# A Nanobody Meets the Acidic Face of Prp

A lone phenylalanine sits on a strand, with an acidic loop on one side and glutamate-bearing helical turns on the other. This is our site on Prp, the ribosomal processing cysteine protease of Bacillota.

Here is the target: MIRAEFFTFSDGESAGFRVSGHSGAGEAGYDIVCAAVSSAAYLVANAITDVAGIKASVHVKDGDMDCKIAPEDAEACAVLLKGLRFHLMALSRQYPQNIQIIDTEV

And here is the starting nanobody: EVQLVESGGGLVQTGDSLRLSCAASGSILSGNSVAWFRQAPGKQRELVARVSSGGGTYYADFAKVRFTISRDTAKQTVYLQMSSLRPEDTAVYYCAVYYNLRWYWGQGTQVTVSS

Co-folded model of the target and the binder:
């Protein structure tokens, strides 16, 4: 089960994400879902850090990745983070046994 | 174009209250994030408080108890009510709106808190 956690600030603005559970060698179909989720998460983290030039806290480890931004960067990252959430929500509907979406206020 | 004009700054004593106002041009405060930032001498500009486009509020830790941000979209004005002011609150306070994918800034208003 892939867990995709989306963080929000107290005003509802996007604060980052964490994706875990995507490291397992698995059954056919699960590897494809893991690859799709990992690719989307890296796209968004790289767009924030390397394209937008925003200093984000990014940690990557054994099927666990998080990306967190400072409160003042919320507006600049909003489209990317909301886009990731929208995309992973769509994947979770297609693969409900493989992806869980979690929203957490920080 | 986009214009933000801060007012209400000044010299006050420790423990005083002060209300900052920011008048915005047109209707740019409707549906957009608006914020107060501050910059003390020799320090980086920092977020004080924000009203998001959805109406929720965010406060920096130093502001959570003592400051209140509010927005009046009919008047296109954003306010920062500051209470229990301390010398470390001395800074230039900037009104800002996130519009067209970037922050627009006012010229700032000086707040000085003496002991």

Every structure and outcome we discuss comes from computation, with nothing measured at the bench.

That phenylalanine is the target's Phe9. Prp's loop carries Ser10, Asp11 and Glu13, and its helical stretch carries Pro71, Glu72, Ala74, Glu75 and Ala76. Substitutions are always in the nanobody, and each mutant is made from the best design so far, the incumbent.

## The serines and tyrosines of the binding loops

We begin with threonine in place of Ser33 and glycine in place of Ser52. Ser33, in CDR1, hydrogen-bonds to Prp's Glu75. Ser52, in CDR2, bonds to the backbone of Prp's Asp11 and rests against Asp11 and Glu13. The result is a far looser predicted binder, with no reliable placement on Prp. Either substitution could be responsible.

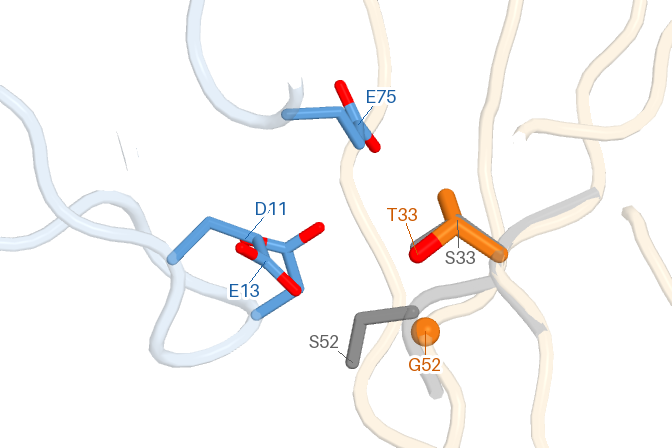
Thr33 and Gly52 (orange) overlaid on the old serines (gray), with Prp's Asp11, Glu13 and Glu75 (blue). These views use one predicted model apiece and draw its polar contacts as dashes; only those that persist from model to model count as bonds in the text.

If glutamate goes in place of Ser52, beside that same loop, the incumbent is expected to remain much the better binder. No convincing complex forms, plausibly because a longer, negative side chain sits badly between two acids.

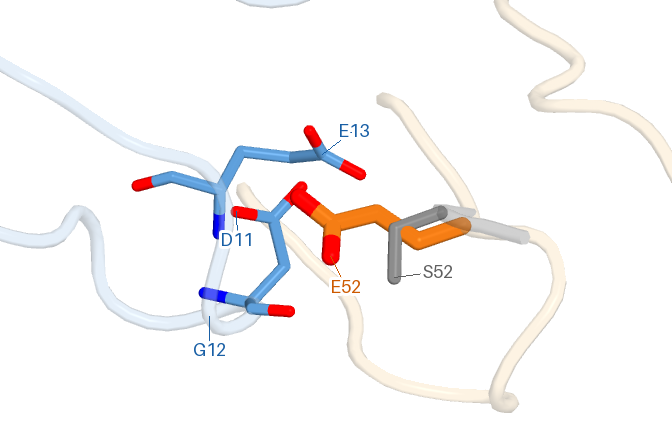
Glu52 overlaid near Prp's Asp11, Gly12 and Glu13.

The binder's Tyr58 lies against Prp's Phe9, Asp11 and Pro71, and its Tyr98 against Prp's Glu75. Given serine in place of Tyr58 and phenylalanine in place of Tyr98, the mutant is expected to fall far short. Its placement is uncertain. I suspect the lost ring at 58, though the two effects aren't separated.

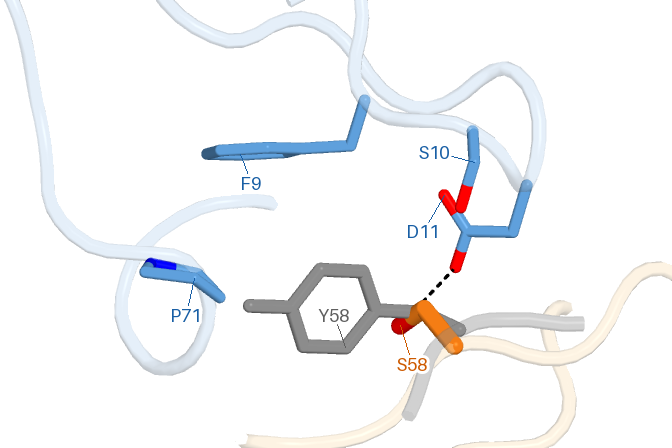
Serine in place of Tyr58, with Prp's Phe9, Asp11 and Pro71.

Now take isoleucine in place of Ser33 and threonine in place of Ser52, the partners of Prp's Glu75 and Asp11. Next to the incumbent, this mutant is predicted to bind far worse. It finds no dependable fit, perhaps because branched side chains crowd these spots.

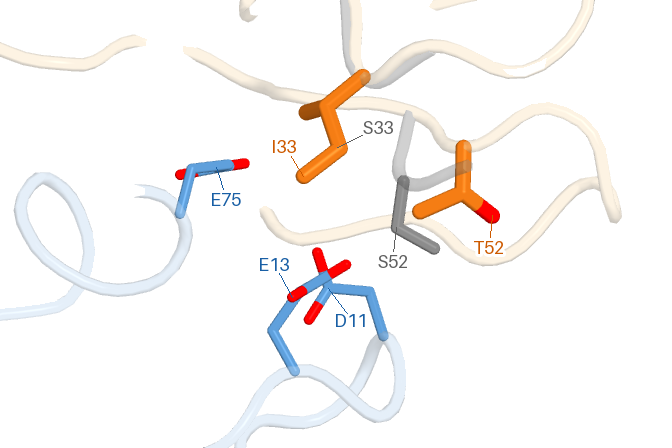
Ile33 and Thr52 overlaid near Prp's Asp11, Glu13 and Glu75.

## CDR2 along the target's strand and loop

Next is arginine in place of Ser53, which only grazes Prp's Glu13. The modelled binder is about as tight as the incumbent, which stays. Arginine also just grazes Glu13, so its charge apparently adds little.

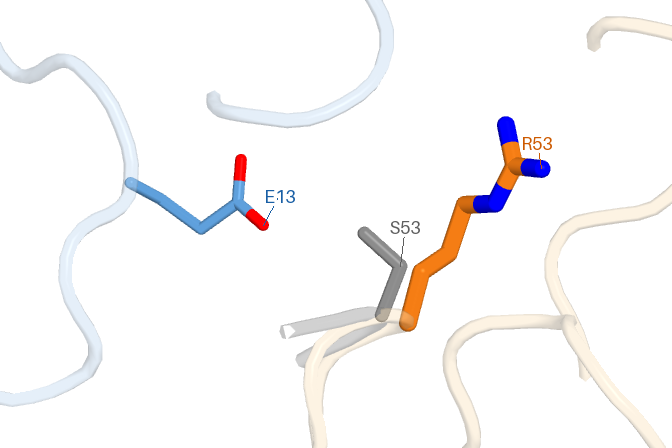
Arginine in place of Ser53, with Prp's Glu13.

If we put glutamine in place of Tyr58, over Prp's Phe9, Asp11 and Pro71, the incumbent is predicted to bind far better. The mutant has no settled position. This time the substitution stands alone, suggesting that the patch needs a broad ring.

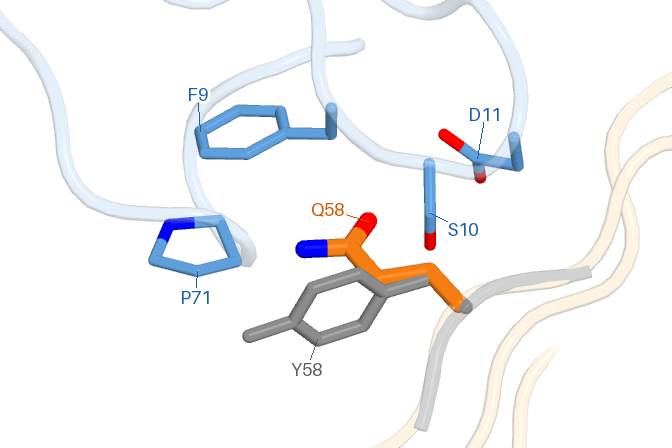
Gln58 overlaid near Prp's Phe9, Asp11 and Pro71.

Given glutamine in place of Ser52 and alanine in place of Ser53, both neighbors of Prp's Glu13, we expect binding far below the incumbent's. No trustworthy arrangement emerges. Glutamine is neutral, so size may matter at 52, although the alanine could contribute.

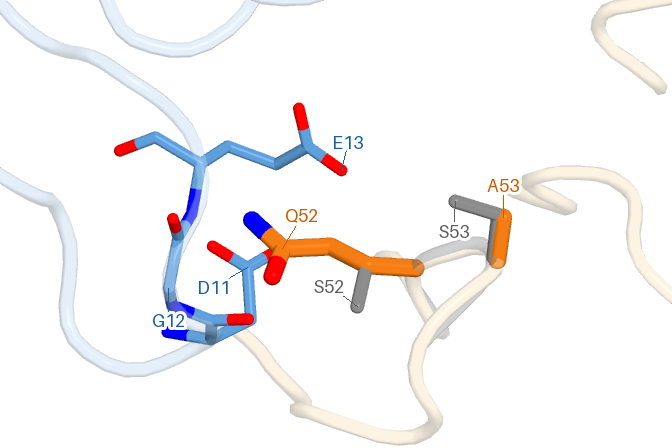
Gln52 and Ala53 overlaid near Prp's Asp11, Gly12 and Glu13.

Consider tryptophan in place of Tyr58, on Prp's Phe9 patch, together with arginine in place of Ser53 at the rim. Compared with the incumbent, this mutant is predicted to bind better, and both substitutions carry forward. Tryptophan touches the same residues that tyrosine did. Since the arginine alone made little difference, the larger ring probably earns the gain by covering them more fully.

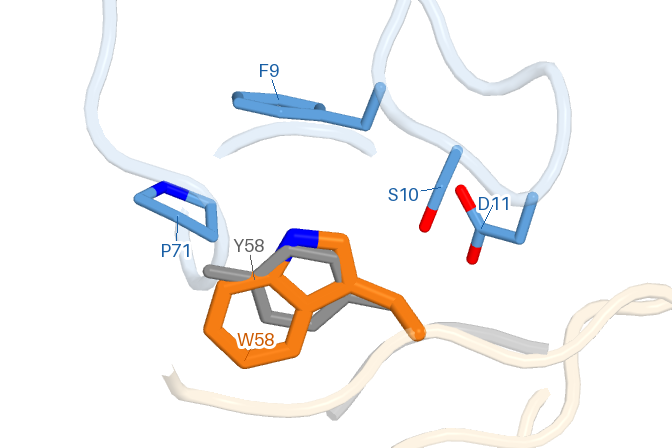
Tryptophan in place of Tyr58, with Prp's Phe9, Asp11 and Pro71.

## Around the target's Glu75 and Asp11

We turn to lysine in place of Arg53, which skims Prp's Glu13, and asparagine in place of Tyr98, which leans on Prp's Glu75. The result is a tighter predicted binder, and we keep both. Lys53 makes no lasting contact, while Asn98 still meets Glu75. The binder's Thr57 gains a backbone-to-backbone hydrogen bond with Prp's Asp11, and its Trp103 leaves Glu75 to bond with the backbone of Prp's Glu72. The interface seems to resettle, but neither substitution can claim that alone.

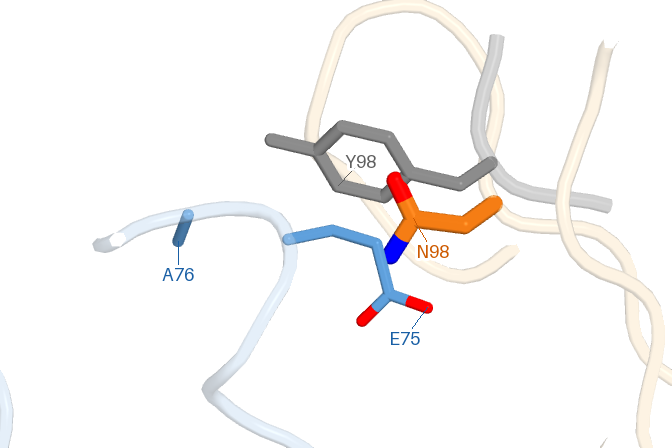
Asparagine in place of Tyr98, with Prp's Glu75 and Ala76.

Ser33 and Trp103 now hydrogen-bond to Prp's Glu75 and Glu72, respectively. If alanine goes in place of Ser33 and histidine in place of Trp103, the incumbent stays far ahead in predicted binding. The mutant cannot be placed with confidence. Alanine has no hydroxyl and histidine has a shorter reach, so both bonds may suffer.

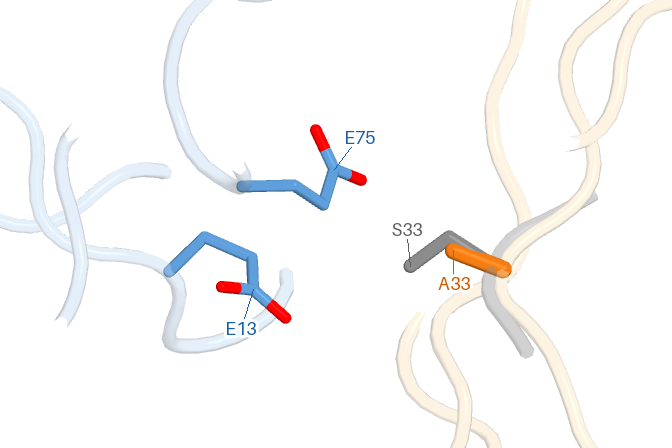
Ala33 overlaid near Prp's Glu13 and Glu75.

Given aspartate in place of Ser52, which bonds to Prp's Asp11 backbone, the mutant is expected to trail by a wide margin. There is no clear binding mode. Even a short acid seems unwelcome beside this acidic loop.

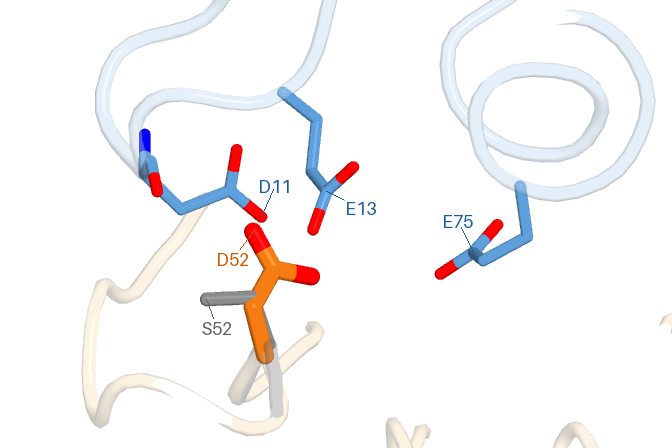
Asp52 overlaid near Prp's Asp11, Glu13 and Glu75.

Now put lysine in place of Arg50. The arginine forms salt bridges with Prp's Asp11 and Glu75, touches Glu13 and hydrogen-bonds to the Pro71 backbone. Next to the incumbent, this mutant is predicted to bind far better, and it takes over. Lysine keeps both bridges and the backbone bond, and lies against Glu75 instead of Glu13. Its compact charged tip may fit between the acids more easily than arginine's broad one.

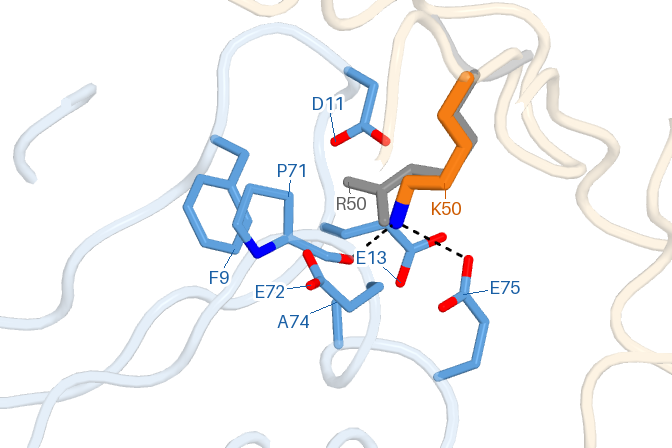
Lysine in place of Arg50, with Prp's Asp11, Glu13, Pro71 and Glu75.

## The rim of the interface

Here we test isoleucine in place of Gly56, which hardly reaches Prp's Asp11, and phenylalanine in place of Trp58, on the Phe9 patch. The modelled binder is far looser. Ile56 meets Asp11 and Phe58 keeps the ring's partners, but the binder's Ser52 and Thr57 lose their hydrogen bonds to Prp's Asp11 and Ser10, respectively. Added bulk at 56, a smaller ring at 58, or both may displace CDR2.

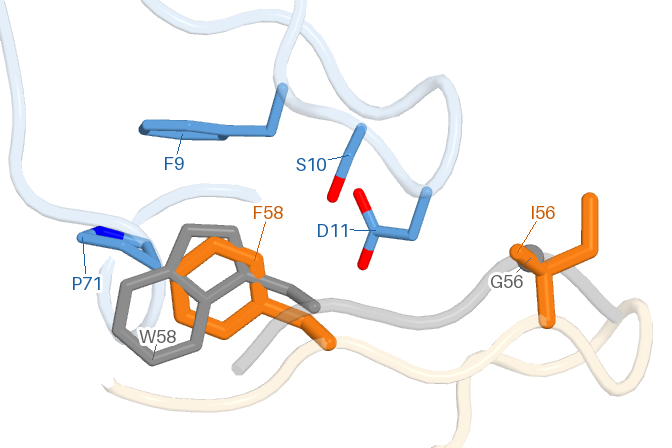
Ile56 and Phe58, with Prp's Phe9, Ser10, Asp11 and Pro71.

The binder's Lys53 has no stable partner, and its Leu101 rests on Prp's Ala76. If arginine goes in place of Lys53 and alanine in place of Leu101, the incumbent is roughly matched in predicted binding, and it stays. Arg53 forms a salt bridge with Prp's Glu13 but nears the like charge of Prp's Lys82, while Ala101 only brushes the helix. Gains and losses may cancel.

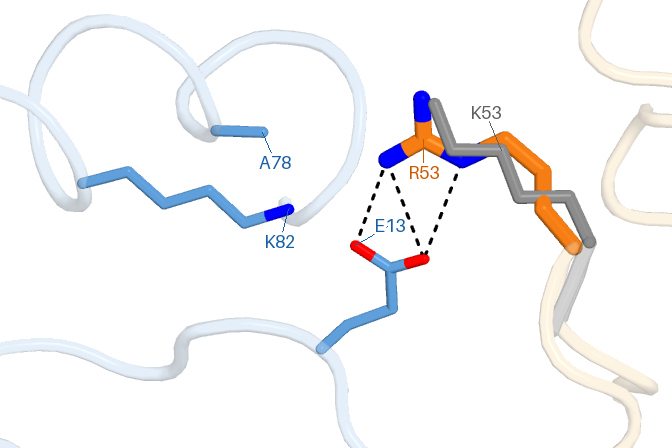
Arginine in place of Lys53, with Prp's Glu13, Ala78 and Lys82.

Given leucine in place of Gly56, at the edge of Prp's Asp11, and serine in place of Asn98, against Prp's Glu75, the mutant is expected to fall short. Leucine contacts Asp11 and serine hydrogen-bonds to Glu75. However, Glu75 loses its salt bridge to the binder's Lys50 and its packing with Ser33, which probably outweighs the new contacts.

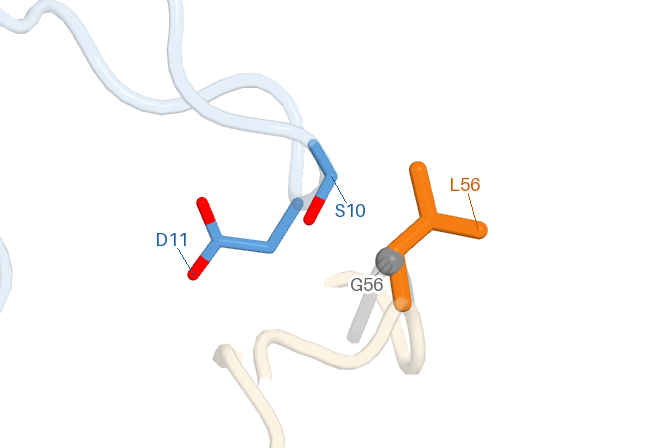
Leucine in place of Gly56, with Prp's Ser10 and Asp11.

## The target's Phe9 and Pro71 patch

Take threonine in place of Lys50, which bridges Prp's acids, and arginine in place of Trp58, which covers this patch. Beside the incumbent, the mutant is computed to bind far worse, and it lacks a credible docking position. A positive charge at 58 apparently cannot make up for removing both the bridges and the ring.

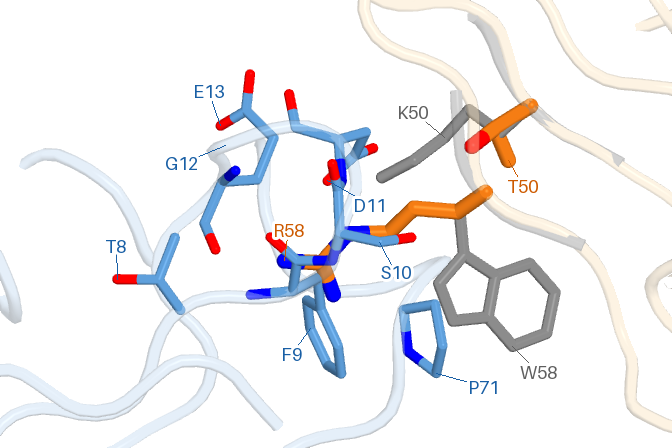
Thr50 and Arg58 overlaid near Prp's Phe9, Asp11, Glu13 and Pro71.

Now it is histidine in place of Trp58, against Prp's Phe9, Asp11 and Pro71. The result is a much looser predicted binder. Histidine keeps Asp11 and Pro71 but loses Phe9, and the binder's framework Leu47 parts from Prp's Glu72. This smaller, more polar ring seems unable to span the patch.

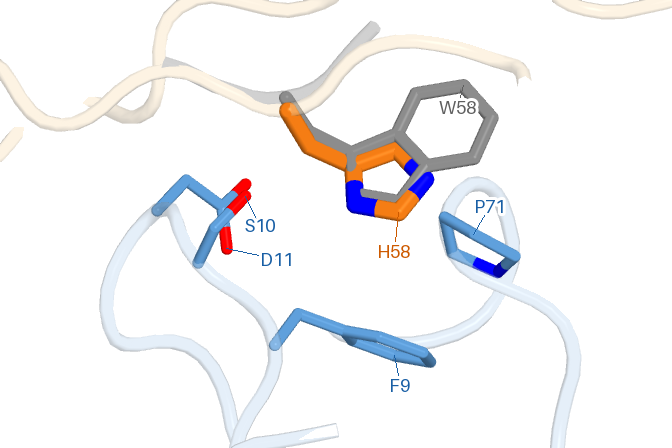
Histidine in place of Trp58, with Prp's Phe9, Asp11 and Pro71.

If arginine goes in place of Ser52, at Prp's acidic loop, and phenylalanine in place of Trp58, on the patch, the incumbent is predicted to be far the better binder. No well-defined complex appears. Arginine's charge should suit the loop, so its bulk or the smaller ring may be at fault.

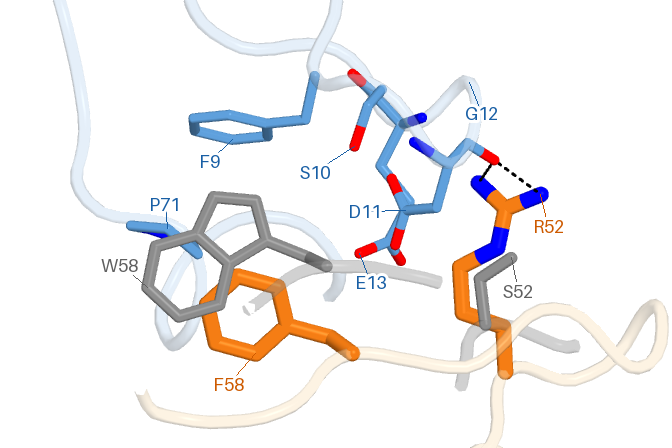
Arg52 and Phe58, with Prp's Phe9, Asp11, Glu13 and Pro71.

## The whole interface

The best design has lysine in place of Arg50, lysine in place of Ser53, tryptophan in place of Tyr58 and asparagine in place of Tyr98. It is predicted to bind far better than the starting nanobody, and its modelled interface is a confident one.

Its sequence is: EVQLVESGGGLVQTGDSLRLSCAASGSILSGNSVAWFRQAPGKQRELVAKVSKGGGTWYADFAKVRFTISRDTAKQTVYLQMSSLRPEDTAVYYCAVNYNLRWYWGQGTQVTVSS

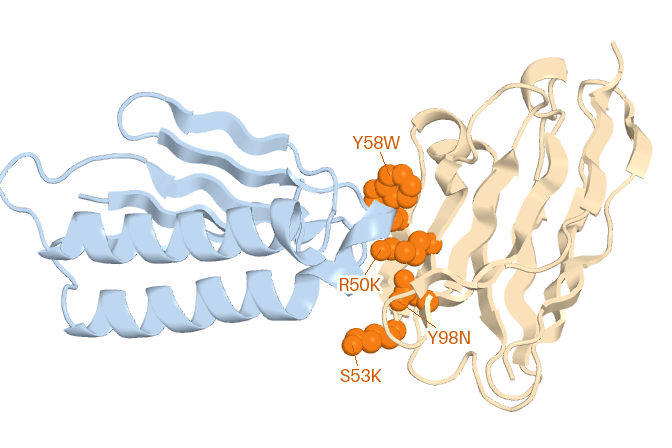
The final complex, with Prp pale blue, the nanobody pale orange and the substituted side chains as orange spheres.

So what does Prp want? The predictions favor lysine at binder position 50, bridging the target's Asp11 and Glu75, and a large aromatic ring at 58, preferably tryptophan, across its Phe9, Asp11 and Pro71. They favor keeping the small, hydrogen-bonding serines at 52 and 33, although 33 never changes on its own. In support, the binder's Thr57 backbone holds the target's loop, while its Phe37, Leu47, Asn98, Leu101 and Trp103 line the helical stretch. Position 53 is more forgiving, and accepts serine, arginine or lysine.

The predictions argue against acids at 52 and against smaller or more polar residues at 58. Less certainly, because the evidence comes from paired substitutions, they discourage bulk at 52 and 56. On this surface, an extra contact at the rim appears to be a poor trade for an existing salt bridge or backbone hydrogen bond.